Mutations in a nanobody designed against a Bacillales regulatory protein

The target was a regulatory protein from Bacillales, possibly a single domain of it: MTTLKIGHGNIVIAHRVLTIEEAATETVRRIMRKEQDENRLVDGTAGHKTRSLIFMNSGHVVASAIRKKTLIRRLKEKRSGKNKDGNHVDSE

The starting nanobody (numbered sequentially along the chain, as is the target) was: DVQLQASGGGSVQAGGSLRLSCVASQNLPSGYALGWYRQVPGSQRERVALITYFLINYAGSVEGRFTISRDNAKNSIYLQMNNLKPEDSAVYYCRAQGSREYWGQGTQVTVSS

Predicted starting complex, target first:
Amino acid sequence: MTTLKIGHGNIVIAHRVLTIEEAATETVRRIMRKEQDENRLVDGTAGHKTRSLIFMNSGHVVASAIRKKTLIRRLKEKRSGKNKDGNHVDSE
Amino acid sequence: DVQLQASGGGSVQAGGSLRLSCVASQNLPSGYALGWYRQVPGSQRERVALITYFLINYAGSVEGRFTISRDNAKNSIYLQMNNLKPEDSAVYYCRAQGSREYWGQGTQVTVSS
């Protein structure tokens, strides 16, 4: 199981991430409000400004104070299959 | 109704390890957030670790030392606590929250110097 650190002690399962979007656009802000009203928004910012939204294949959206480009870089490093030690990671 | 039963507390010297277990009396819906909280007398309960279907969260004071895990077949969650410090001494409670909220009975963890 490959994990992605998203700030403030929050960790998501990398394979369950569908997409990561920057939280600056009006469309994304409307999505945040809708998801919060439907109790599907998870606040991972610890009260800091939301910079990205992480869309999970479960239908949940996780808010992070880390910028999209940083999270994308981290996700790519995890998906490159760098190691199999410690926590076991499937070959995929 | 769901009952949560926590166990595995005890006394240990600093640097030691303990493993807490929490068993639910029946399956919980997959949307529930499961976690561990702790409380010392005179303070509010504080979140230690949380696990959901896709997210794990640790308090900064325990990150790198504690590991939360889940065994759905046994309706159980666990907290592996390594490199324990005296400030980790507290009553530890497991919690399940979704459409309803359930708390387990506490289990005492005492870490001596």

All structures and outcomes described here rest on computed predictions, not on measurements.

The first design carried I56V in CDR2, and its predicted affinity turned out lower than that of the starting nanobody, the initial baseline. Valine keeps the β-branching of isoleucine but is one carbon smaller. Neither nanobody could be placed reliably on the target, so the loss could not be traced to a contact.

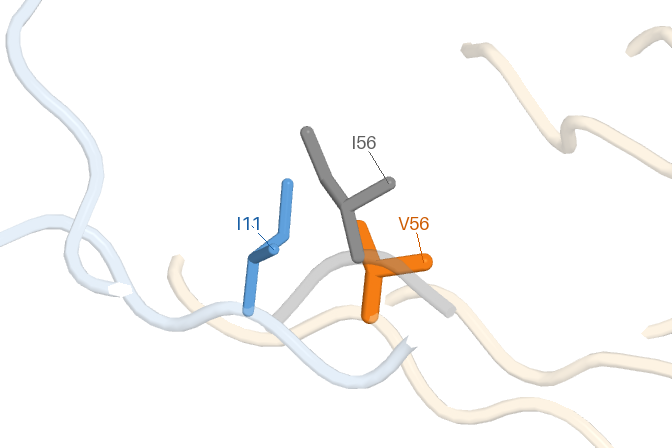
The I56V site, with the old side chain in gray, the new one in orange and target residue I11 in blue. In every panel, a dashed line is a polar contact in that particular model; only those that persist from model to model count as bonds in the text.

The next design combined I56T and Y58N in CDR2, and predicted binding worsened. Both mutations exchanged a largely hydrophobic side chain for a smaller, polar one. The binding geometry remained uncertain, and the two effects could not be separated.

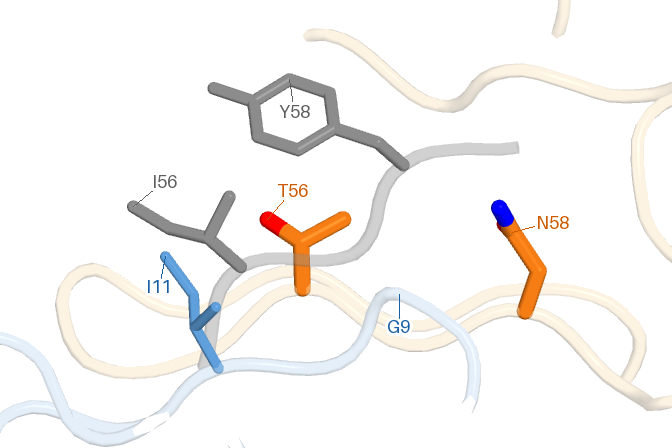
Mutations I56T and Y58N, with target residues G9 and I11.

Judged against the baseline, Y53R with L55S conferred diminished predicted binding. The pair put a positive charge in place of an aromatic ring and a small hydroxyl side chain in place of an aliphatic one. A loss of hydrophobic surface in CDR2 may have mattered, but there was no dependable model of the complex to support this.

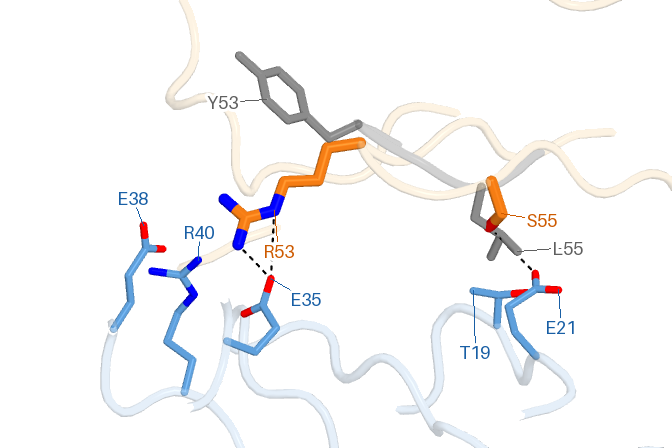
Mutations Y53R and L55S, with target residues T19, E21, E35, E38 and R40, and the earlier binder superposed on the new pose.

Taken together, F54V and Y58S appeared to disfavor binding in the prediction. This design removed two aromatic rings from CDR2, leaving a short branched side chain and a small polar one. Its position on the target was unresolved, and neither mutation was kept.

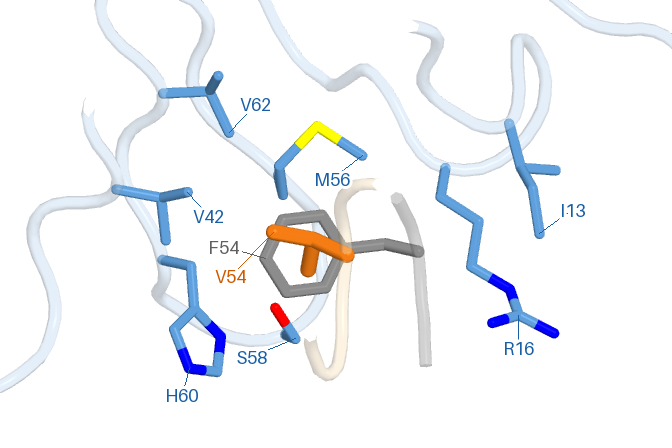
The F54V site, with target residues including I13, R16, M56 and S58.

With F54I and L55W in place, the nanobody was predicted to bind the target worse. Both positions stayed hydrophobic, while the aromatic bulk moved one residue along CDR2. This rearrangement produced no well-defined interface, and the starting sequence remained the baseline.

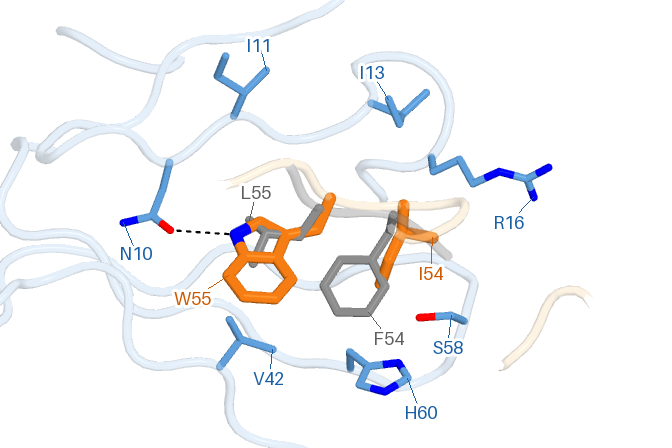
Mutations F54I and L55W, with target residues including I11, I13, R16, V42 and H60.

The computed affinity conferred by F54K and Y58T trailed that of the baseline. Lysine brought a long, flexible, positively charged side chain to binder position 54, and threonine shortened position 58 while retaining a hydroxyl group. Again there were no trustworthy contacts from which to explain the result.

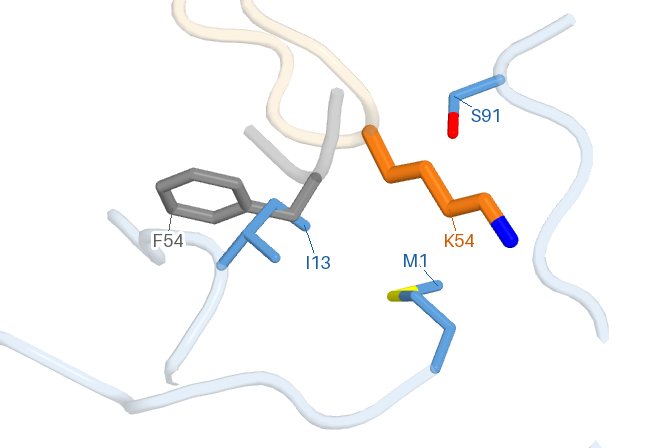
The F54K site, with target residues M1, I13 and S91, and the earlier binder superposed on the new pose.

Predicted affinity following Y58R alone turned out lower. Replacing this CDR2 tyrosine with a charged residue was therefore unfavorable even without a second mutation. The position might have preferred an aromatic ring or simply tolerated charge poorly, and the uncertain model could not distinguish the two.

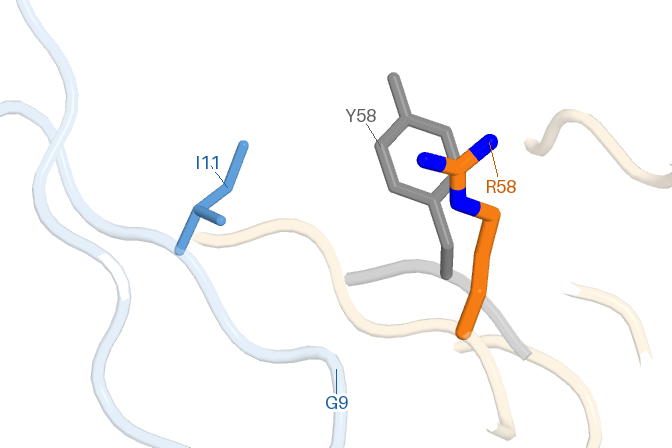
Mutation Y58R, with target residues G9 and I11.

A further design paired A33S in CDR1 with F54D in CDR2, and predicted binding improved. The nanobody now adopted a well-defined position, in which its D54 formed a salt bridge with target R16, hydrogen-bonded to target S58 and lay against target M56. A short carboxylate suits a site offering a positive charge and a hydroxyl donor, with which phenylalanine can form neither of these bonds. Binder S33 made no consistent contact with the target, although an indirect contribution could not be excluded because the mutations were made together. Both entered the new baseline.

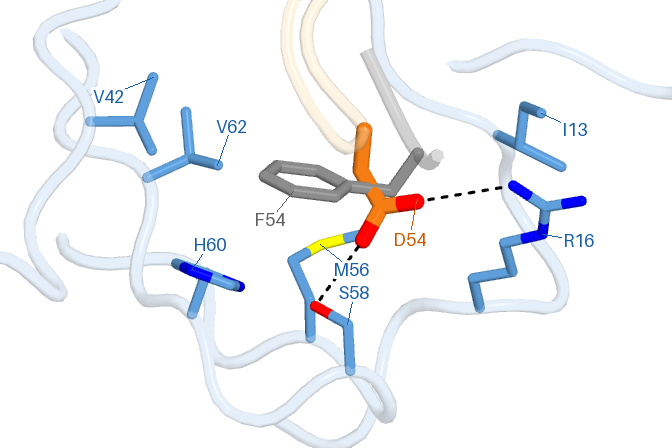
The F54D site, with target residues including I13, R16, M56 and S58.

Relative to this baseline, D54G conferred greatly diminished predicted binding. Glycine removed the side chain that had engaged target R16, M56 and S58, and the complex was no longer modelled with confidence. Since binder S33 was still present, the serine was evidently insufficient to hold the interface. The aspartate's contacts probably mattered, though the backbone flexibility of glycine could have added to the loss.

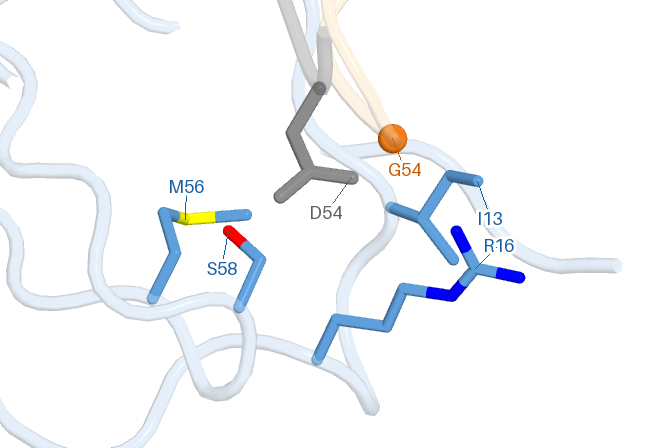
Mutation D54G, with target residues I13, R16, M56 and S58.

Taken on its own, N57Y in CDR2 appeared to disfavor predicted binding strongly. Binder N57 had rested against target N10 and formed hydrogen bonds with that residue and with the backbone of target H8. With tyrosine, the nanobody lost its defined placement. Tyrosine can also form hydrogen bonds, but its hydroxyl lies at the far end of a rigid ring and presumably could not stand in for the compact amide.

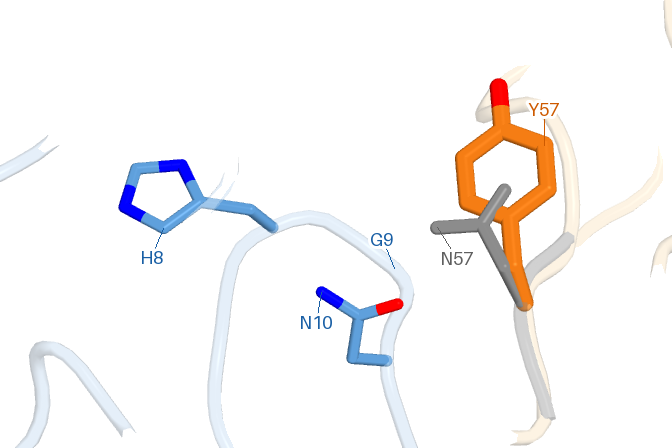
Mutation N57Y superposed on the baseline pose, with target residues H8, G9 and N10.

With Y53S and N57K in place, the nanobody was expected to bind far worse. Serine removed the ring of binder Y53, which had lain against target V42 and H60, while lysine replaced the amide bonded to target H8 and N10. Two parts of the interface were thus altered at once, and no reliable binding geometry remained from which to apportion the loss.

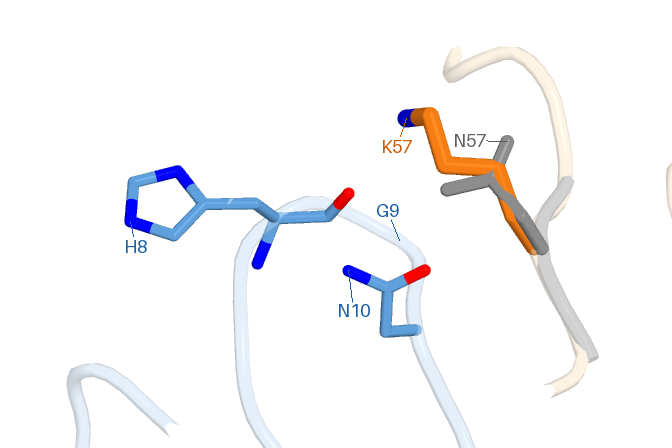
The N57K site of the double mutant superposed on the baseline pose, with target residues H8, G9 and N10.

The modelled affinity conferred by N57L fell far below that of the baseline. Leucine resembles asparagine in size and branching, but its side chain cannot hydrogen-bond to target H8 or N10. The nanobody's placement again became uncertain, suggesting that the position depended on polar groups and not merely on filling space.

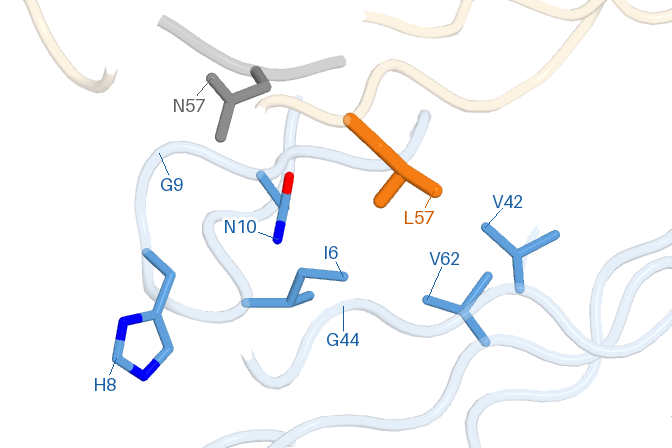
Mutation N57L, with target residues including I6, H8, N10, V42 and V62.

Predicted affinity following N57K alone turned out much lower. Even with binder Y53 intact, lysine was enough to leave the interface undefined. Polarity as such therefore seemed insufficient at binder position 57. Lysine is longer than asparagine, carries a charge and can only donate hydrogen bonds, whereas an amide can both donate and accept.

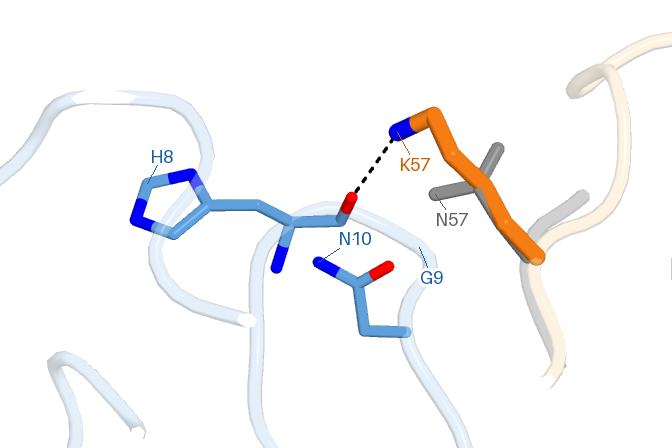
Mutation N57K, with target residues H8, G9 and N10.

The next design introduced N57W, and predicted binding worsened. The large indole replaced the amide that had engaged target H8 and N10, and no dependable arrangement emerged. The decline was less severe than with tyrosine, leucine or lysine, a difference the contacts did not explain. The baseline kept its asparagine.

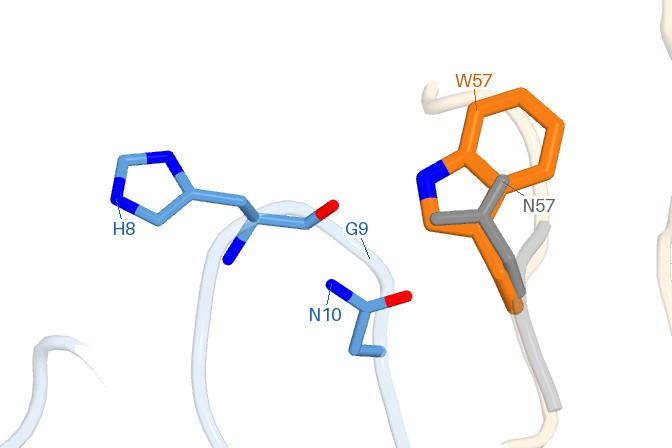
Mutation N57W superposed on the baseline pose, with target residues H8, G9 and N10.

Judged against the baseline, I56W conferred greatly improved predicted binding. Binder I56 had touched target I11 and shared a main-chain hydrogen bond with it. Tryptophan preserved both interactions and also reached target M1 and I13. Its broad ring plausibly covered this hydrophobic surface, formed mainly by a target strand, more fully, a reading consistent with the earlier decline on shortening the residue to valine.

The nanobody also shifted on the target. Binder T52 took over contact with target H60 from binder Y53, which now lay against target R16 and hydrogen-bonded to the backbone of target N57. Binder L55 lost contact with target N10, and the salt bridge between binder D54 and target R16 disappeared, so that ion pair was not indispensable to a favorable prediction. I56W was carried forward with A33S and F54D.

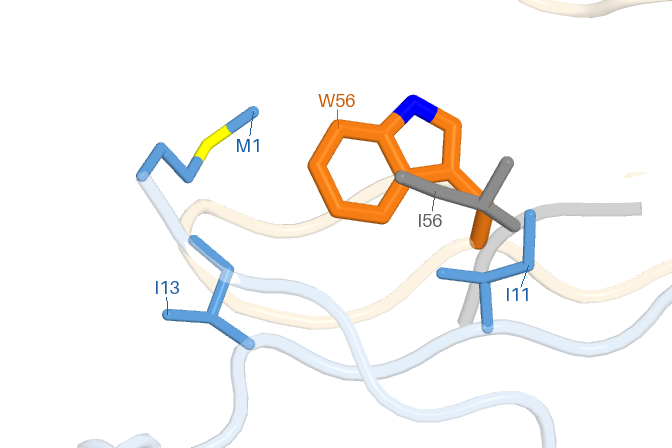
Mutation I56W, with target residues M1, I11 and I13.

As a single change to the new baseline, Y58W appeared strongly unfavorable for predicted binding. Binder Y58 had formed a hydrogen bond to target N10 through its backbone, which tryptophan could in principle have retained, yet the complex lost its defined geometry. The contacts did not account for this, although the larger ring may have been hard to accommodate at this end of the binding segment.

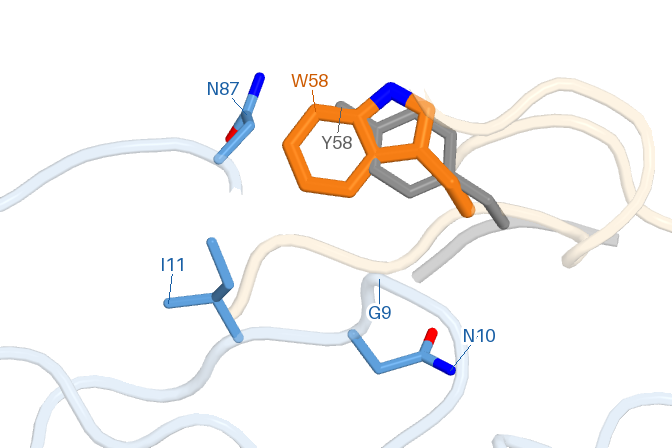
Mutation Y58W, with target residues G9, N10, I11 and N87.

With N57D and Y58F in place, the nanobody was predicted to bind much worse and could no longer be positioned reliably. In the shifted baseline, binder N57 touched target V42 and hydrogen-bonded to target N10 and the backbone of target D43. Aspartate has nearly the same shape, but it lacks the amide donor and would bring a negative charge near the acidic target D43. Phenylalanine removed only the hydroxyl of binder Y58. Neither mutation was tested alone, so either could have contributed.

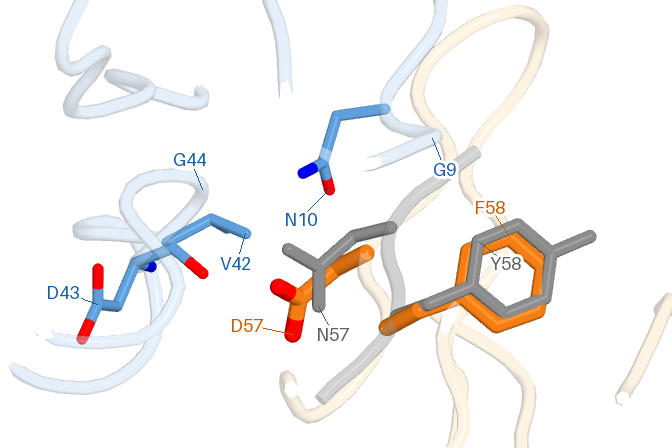
Mutations N57D and Y58F superposed on the baseline pose, with target residues G9, N10, V42, D43 and G44.

The computed affinity conferred by N57M trailed that of the baseline by a wide margin. Here the interface stayed defined: methionine nestled among target I6, N10, V42 and V62, and binder L55 gained contact with target V12 and H60. However, the asparagine's hydrogen bonds to target N10 and D43 were gone. So were those from binder Y53 to the backbone of target N57 and S58, and from binder D54 to the backbone of target N57. The added hydrophobic contact apparently did not compensate for the polar interactions lost along CDR2.

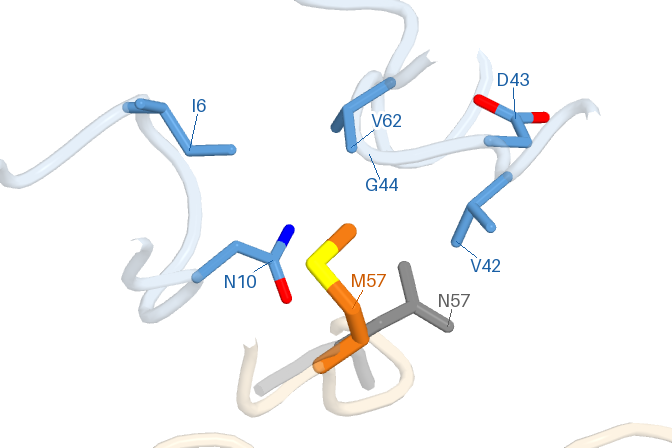
Mutation N57M, with target residues I6, N10, V42, D43, G44 and V62.

Predicted affinity following Y53M and L55I turned out higher. Binder M53 kept the tyrosine's contacts with target R16 and S58 but gave up its hydrogen bonds to target N57 and S58. Binder I55 retained the leucine's contacts with target V42 and V62 and added target M56 and H60. Between them, binder D54 regained its salt bridge with target R16, while losing its packing against target S58 and its hydrogen bond to the backbone of target N57. A β-branched isoleucine may have fitted the target's sheet better, and a flexible methionine may have made room for the ion pair, but neither effect was isolated. Both mutations were retained.

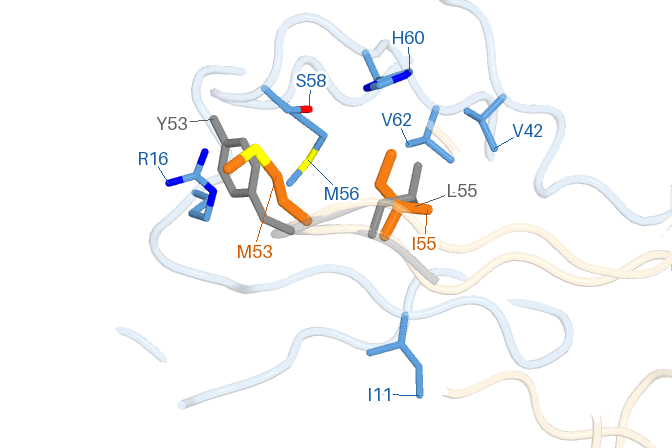
Mutations L55I and Y53M, with target residues including R16, V42, M56, S58, H60 and V62.

The best design overall contained A33S, Y53M, F54D, L55I and I56W. It had a confidently modelled interface and was predicted to bind far better than the starting nanobody. Its sequence was: DVQLQASGGGSVQAGGSLRLSCVASQNLPSGYSLGWYRQVPGSQRERVALITMDIWNYAGSVEGRFTISRDNAKNSIYLQMNNLKPEDSAVYYCRAQGSREYWGQGTQVTVSS

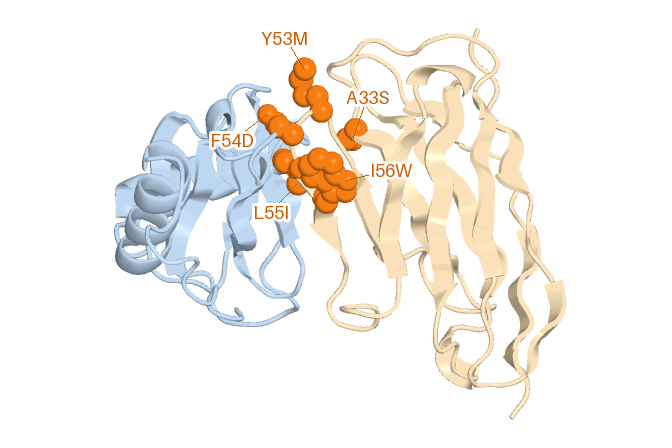
The final complex, with the target in pale blue, the binder in pale orange and side chains that differ from the start as orange spheres.

The predictions favored an interface carried by binder residues 52 to 58 of CDR2, running alongside a target strand. Main-chain hydrogen bonds joined binder D54 to target I13 and binder W56 to target I11, while the backbone of binder Y58 bonded to target N10. Binder T52 touched target H60, and the framework added hydrogen bonds from R47 to the backbone of target D43 and from E63 to target H8, although these three binder positions were never varied.

Among the binder's side chains, the predictions favored a short acidic residue at 54, facing target R16 and S58, and a large aromatic at 56, covering target M1, I11 and I13. At 57 they favored the small neutral amide of asparagine, bonding to target N10 and the backbone of target D43, and at 58 the original tyrosine. Methionine at 53 and isoleucine at 55 were favored as a pair, the latter lying against target V42, M56, H60 and V62. The predictions argued against removing the side chain at 54, shrinking 56, placing arginine or tryptophan at 58, and exchanging the amide at 57 for an aliphatic, aromatic or positively charged group, even where the replacement touched more of the target.